Replacements in a minibinder against cyclic pyranopterin monophosphate synthase

The target is cyclic pyranopterin monophosphate synthase from Corynebacterium efficiens.

Target sequence: MSELTHVRADGSAHMVDVTAKAETSRTAVAEGFVRTRADVVDKLFTADLPKGDALPVARVAGIMGAKKTPEIIPLCHPLPLGKITVDFERLPDGVRIEASVKTRGVTGVEMEALTAVTTAALTVYDMIKAVDKMAVIDGVRVLAKTGGKSGDWSV

Starting binder sequence: SPIMDLFRTFLYFGGMTQAEFLFNFVDVALSMGLDDVSDEEYEEVARKLKEEYPDDIDFTAEDIRRLFRR

Modelled complex:
């Protein structure tokens, strides 16, 4: 039988584990890259691709991907996700994708941030593959996480 | 309008049922922080949704507003 009690002055019952059950604001940030030719980067950032403007489509795909993480990663449990951002940075040899995911929950959201980045990257790849099928998705990693009892970290 | 830009992005996807479209659109909008939607924007979403799904149930602006306030 699990029993929660708030009476600590008694010195006898210690079933309260507020930290283990407390919902906290948690954030994770991840990045990834799609590497391609400079002329393709131009088309990507000027919306001059055969399928149109890839970046808005990839942003939405990343957000939807984050929300579907427990359907893709079998050991991830559903979490109530708050704000999700997916941003793109132009590079001479590609596009950098950065995703930030927030939750109020009892576990971190690094898998959701990674899923957002990878789904957005796959979408960019799909949108550019007609003009560069040799594009490479690489450099996918967690950059930072904040909140929770184990503390913040960043690379 | 960011809401109508998002709506147009969802139109581009294609292949969704009306329910899939509407609930995913609202869900993504809220995740993006686009939760301050005007009455005019609710009316426009309702109108455009009917144009895309002319044979399905009509969702009114009030129905859509309720989804944003879940």

All structures and binding outcomes here are computed predictions, not experimental measurements.

Variant 1. Glutamine in place of the binder's Tyr12, in helix 1, comes out ahead of the starting design in the prediction and becomes the reference. The tyrosine lies against target Val57 and hydrogen-bonds to the backbone of target Lys51, whereas glutamine only grazes both. Binder Thr9 also loses touch with target Val60. These losses do not explain the gain, but they suggest that the ring and its hydrogen bond are dispensable.

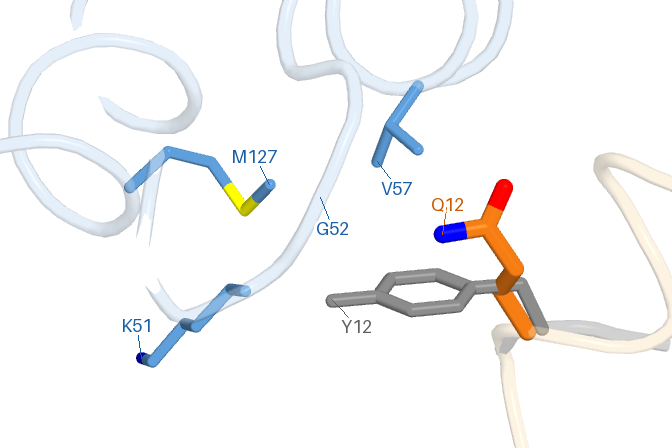
Glutamine (orange) in place of binder Tyr12 (gray), with target Lys51, Gly52, Val57 and Met127 in blue. These views use one predicted model apiece and draw its polar contacts as dashes; the text counts only contacts that most of the models share.

Variant 2. With methionine in place of Phe10 in helix 1 and alanine in place of Ser31 in helix 2, the binder is superior by the score, and both replacements enter the reference. Met10 meets target Val60 as the ring did. Ala31 gives up serine's hydrogen bond to target Lys67, keeps the backbone-to-backbone hydrogen bond with target Ile84, and rests against that residue. Binder Phe13 and Asn24 gain contact with target Met64, while binder Asp27 loses its salt bridge to Lys67. Nonpolar contact may outweigh the lost polar bonds, though neither replacement can be credited alone.

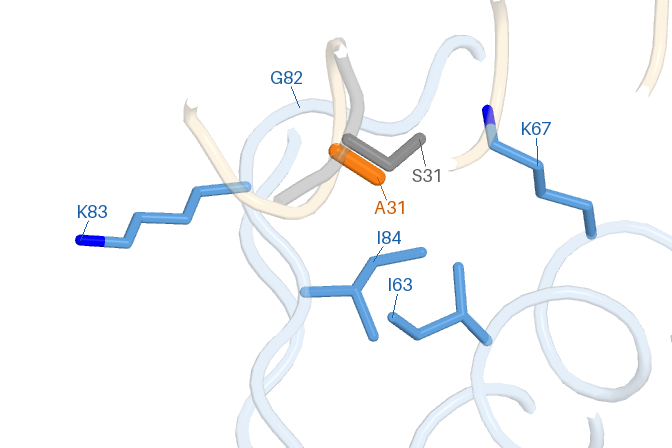
Alanine in place of binder Ser31, with target Ile63, Lys67, Gly82, Lys83 and Ile84.

Variant 3. Methionine in place of Asn24, in helix 2, makes the binder less likely to bind, by the model, so the reference stands. Both side chains touch target Met64, but binder Val28 now loses its contact with that residue. A longer, greasier side chain may crowd this spot without adding a new partner.

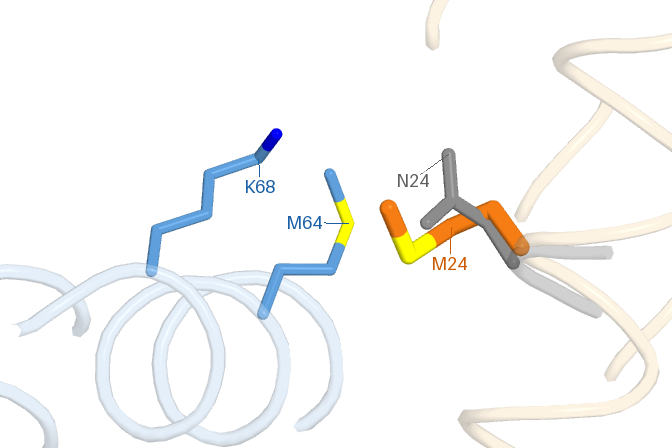
Methionine in place of binder Asn24, with target Met64 and Lys68.

Variant 4. Valine in place of the binder's Ile64 and asparagine in place of its Arg69 leave the score about level, and neither is kept. Both positions are in helix 4 and have no lasting contact with the target before or after.

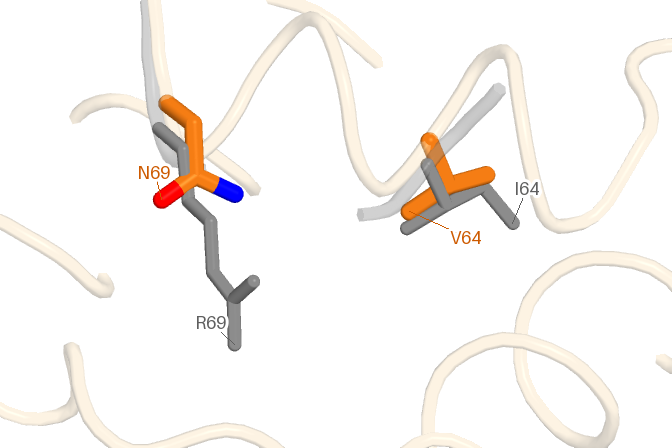
Valine in place of binder Ile64 and asparagine in place of Arg69, with no target residue near enough to draw.

Variant 5. Phenylalanine in place of Asp27 and glycine in place of Ala31, both in helix 2, put the binder far behind in the prediction and are dropped. Asp27 touches only target Lys67, while the ring also reaches target Ile63, Leu81 and Ile84. Gly31 keeps the backbone hydrogen bond to Ile84 but loses alanine's close fit against it, and binder Asn24 gains a hydrogen bond to Lys67. Glycine may loosen the helix, or removing an acid beside a lysine may cost more than the ring adds; the pairing leaves this open.

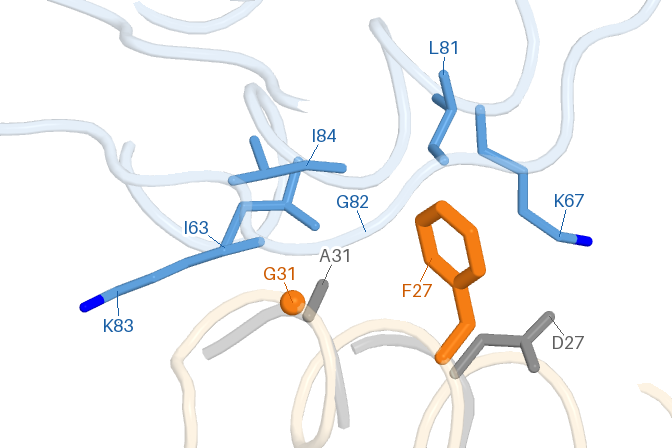
Glycine in place of binder Ala31 and phenylalanine in place of Asp27, with target Ile63, Lys67, Leu81 and Ile84 among the residues drawn.

Variant 6. Glutamate in place of the binder's Ile57 is superior by the score and joins the reference. This loop position does not engage the target with either side chain, so contacts offer no explanation. A charged residue may simply suit the loop better than a hydrophobic one.

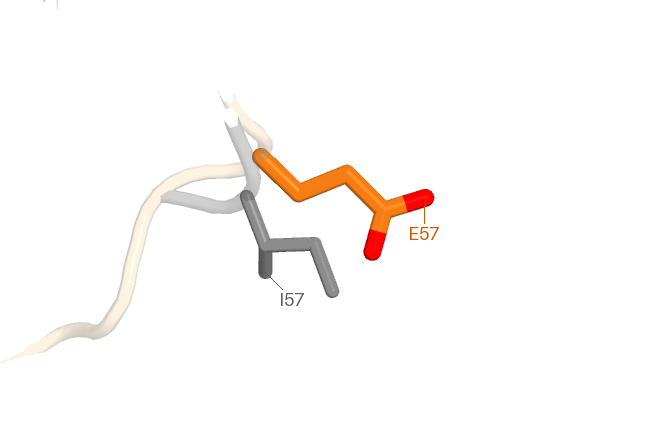
Glutamate in place of binder Ile57, with no target residue close enough to show.

Variant 7. Given proline in place of Gly14 and lysine in place of Ala19, the binder is more likely to bind, by the model, and both are carried forward. Neither the loop position 14 nor position 19 in helix 2 holds a contact with the target, before or after. Proline could stiffen the loop next to binder Phe13, but its effect is not separated from the lysine's.

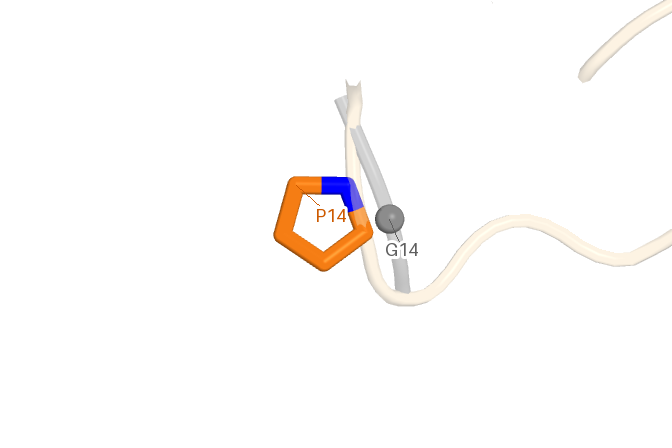
Proline in place of binder Gly14, with no target residue within drawing range.

Variant 8. Isoleucine in place of Leu6 and tyrosine in place of Phe13 give a greatly inferior score, and the reference is unchanged. In helix 1, Leu6 brushes target Val60, and isoleucine loses that touch. In the loop, Tyr13 retains phenylalanine's contacts with target Val57, Val60 and Met64 and adds hydrogen bonds to the backbone of target Val57 and Ala61. Burying a hydroxyl against this nonpolar patch may be costly, or the beta-branched isoleucine may disturb its helix.

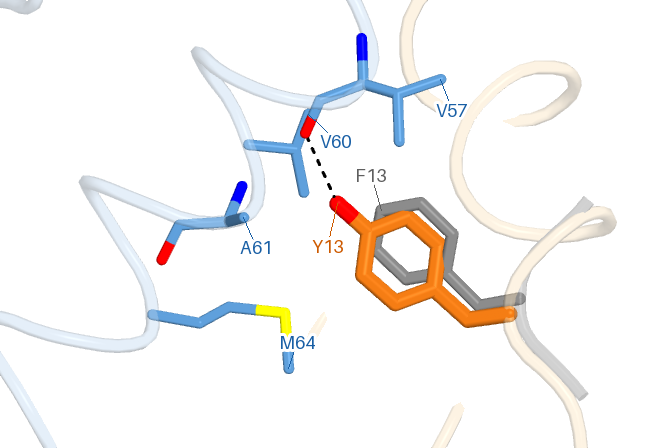
Tyrosine in place of binder Phe13, with target Val57, Val60, Ala61 and Met64.

Variant 9. With phenylalanine in place of Met32, in helix 2, the binder is much less likely to bind, by the model, and methionine stays. Methionine rests on target Ile63; the ring does too and also reaches target Arg59. Since this is the only replacement, the site appears to suit a slim, flexible chain better than a rigid ring.

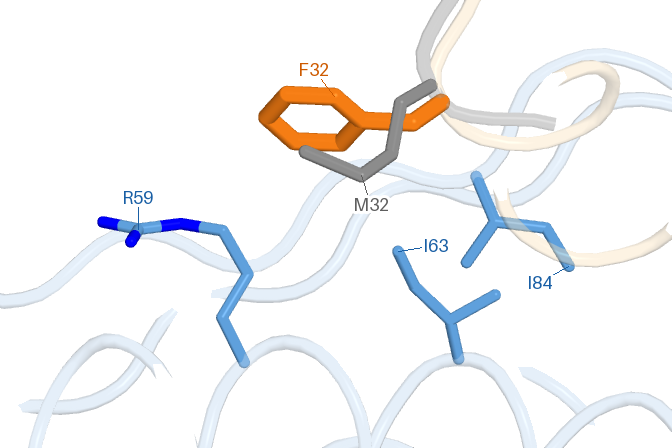
Phenylalanine in place of binder Met32, with target Arg59, Ile63 and Ile84.

Variant 10. Isoleucine in place of Phe7, together with asparagine in place of Arg69, comes out roughly even in the prediction, and the pair is not kept. These binder positions, in helices 1 and 4, stay out of the interface with old and new side chains alike.

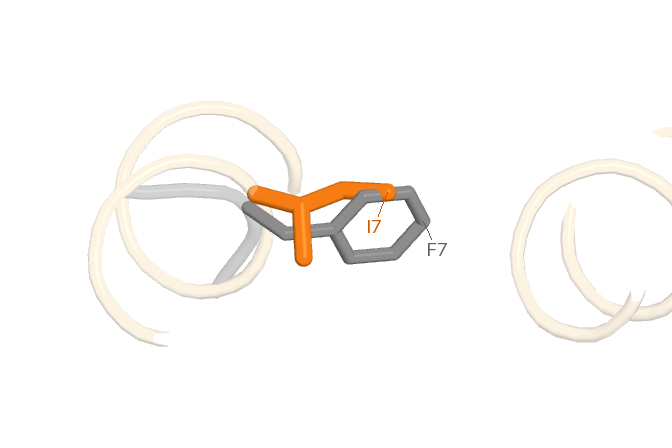
Isoleucine in place of binder Phe7, with no target residue near enough to draw.

Variant 11. Isoleucine in place of Phe7, on its own, ties approximately with the reference, which keeps phenylalanine. Neither side chain settles against the target, so the ring seems unnecessary for the interface.

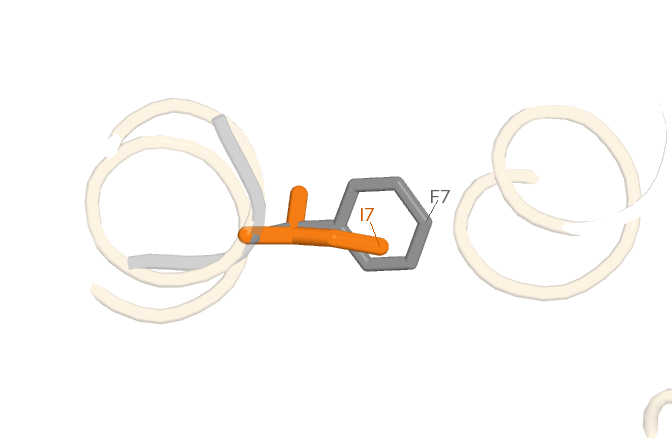
Isoleucine in place of binder Phe7, with no target residue close enough to show.

Variant 12. Leucine in place of Lys48, in helix 3, leaves the binder about as likely to bind, by the model, and is not adopted. The replacement trades a charge for a hydrophobic group where neither has a partner on the target.

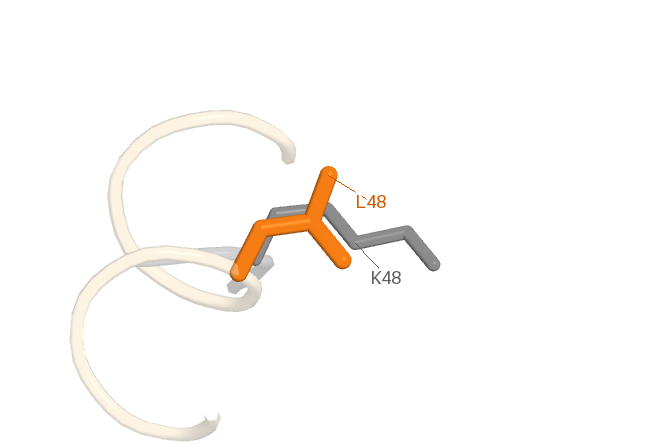
Leucine in place of binder Lys48, with no target residue within drawing range.

Variant 13. Combining leucine in place of Lys48 with asparagine in place of Arg69 scores about the same as the reference, which stands. Both sites remain clear of the target. Binder Val28 loses contact with target Met64 at no evident cost, so the same loss is unlikely to explain variant 3 by itself.

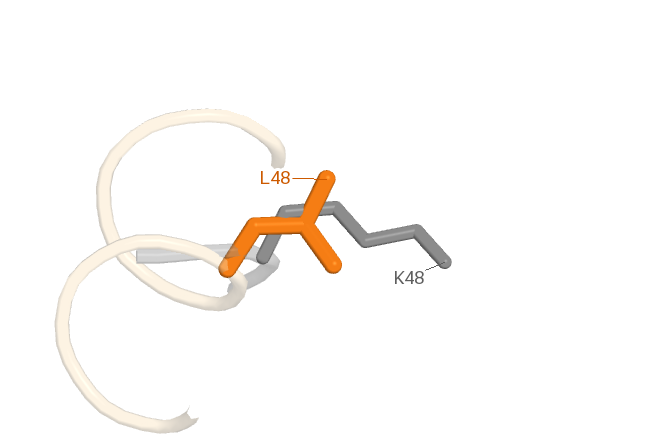
Leucine in place of binder Lys48, with no target residue near enough to draw.

Variant 14. Asparagine in place of Arg69, alone, is neither ahead nor behind in the prediction, and arginine stays. Neither residue engages the target, consistent with the level results whenever this replacement is paired.

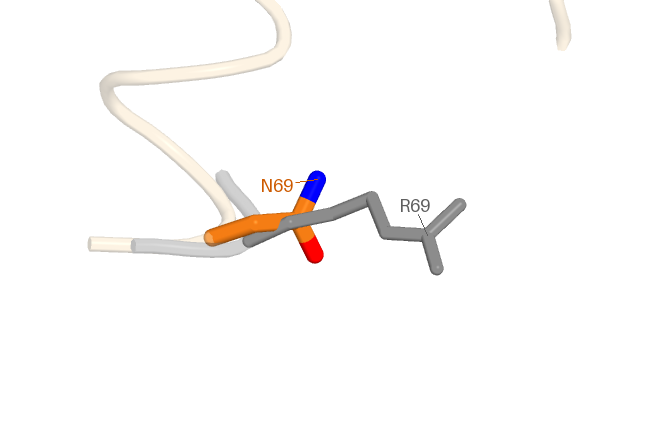
Asparagine in place of binder Arg69, with no target residue close enough to show.

Variant 15. Tryptophan in place of Phe13 and leucine in place of Asn24 make the binder inferior by the score, and both are discarded. Trp13 covers the same target residues as phenylalanine: Val57, Val60 and Met64. Asn24 only skims Met64 in the present reference, whereas leucine presses against it, and binder Val28 loses its contact there. As in variant 3, a larger nonpolar residue at 24 may crowd the site, though the bulkier ring could also be responsible.

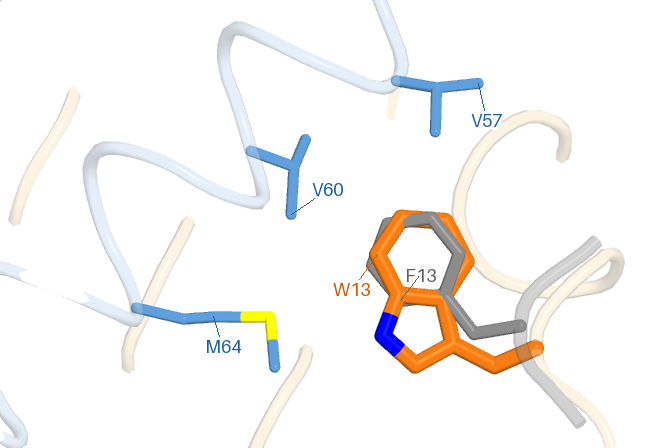
Tryptophan in place of binder Phe13, with target Val57, Val60 and Met64.

Variant 16. Isoleucine in place of Phe13 comes out about level in the prediction, so the reference keeps phenylalanine. The smaller side chain loses target Val57 and only grazes target Val60 and Met64, while binder Val28 loses contact with both of the latter. The contacts do not explain why this costs so little, but an aromatic ring is apparently not required.

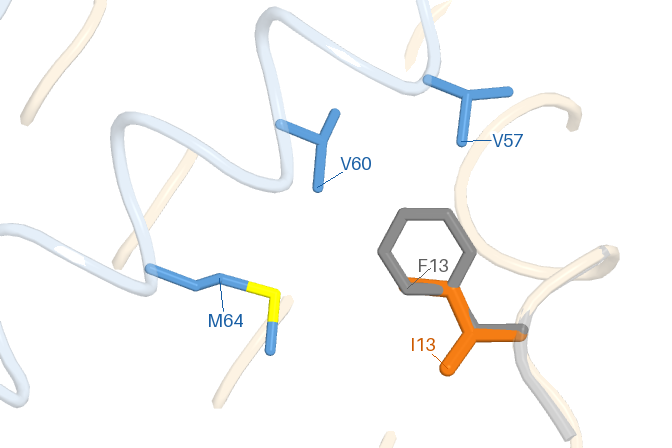
Isoleucine in place of binder Phe13, with target Val57, Val60 and Met64.

The best design overall is variant 7, which carries Met10, Gln12, Pro14, Lys19, Ala31 and Glu57. It comes out far ahead of the starting design in the prediction, and its interface is modelled with confidence.

Final binder sequence: SPIMDLFRTMLQFPGMTQKEFLFNFVDVALAMGLDDVSDEEYEEVARKLKEEYPDDEDFTAEDIRRLFRR

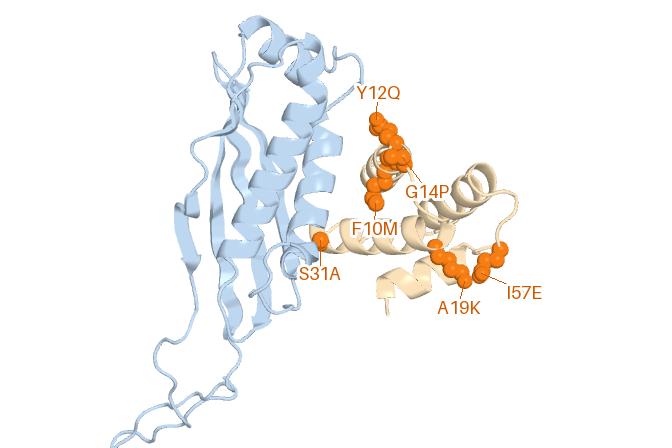
The final complex, with the target pale blue, the binder pale orange and the side chains that differ from the start as orange spheres.

The predictions favor a binder that covers the target's nonpolar helical face with side chains of moderate size. Binder Thr9 meets target Pro56 and Val57, Met10 meets Val60, and Phe13 spans Val57, Val60 and Met64, although isoleucine serves about as well at 13. From helix 2, Val28 lies against target Val60, Ile63 and Met64, and a flexible Met32 against Ile63. At the edge, binder Asp27 sits beside target Lys67, and a small Ala31 fits against Ile84 in the target's strand, sharing a backbone hydrogen bond with it. Glutamine is preferred to tyrosine at binder position 12. Away from the interface, the predictions favor Glu57 and the pairing of Pro14 with Lys19.

The clearest replacements to avoid are phenylalanine at 32 and methionine at 24. Phe27 with Gly31, Ile6 with Tyr13, and Trp13 with Leu24 are disfavored as pairs. Against this target, extra contacts or hydrogen bonds do not by themselves improve predicted binding.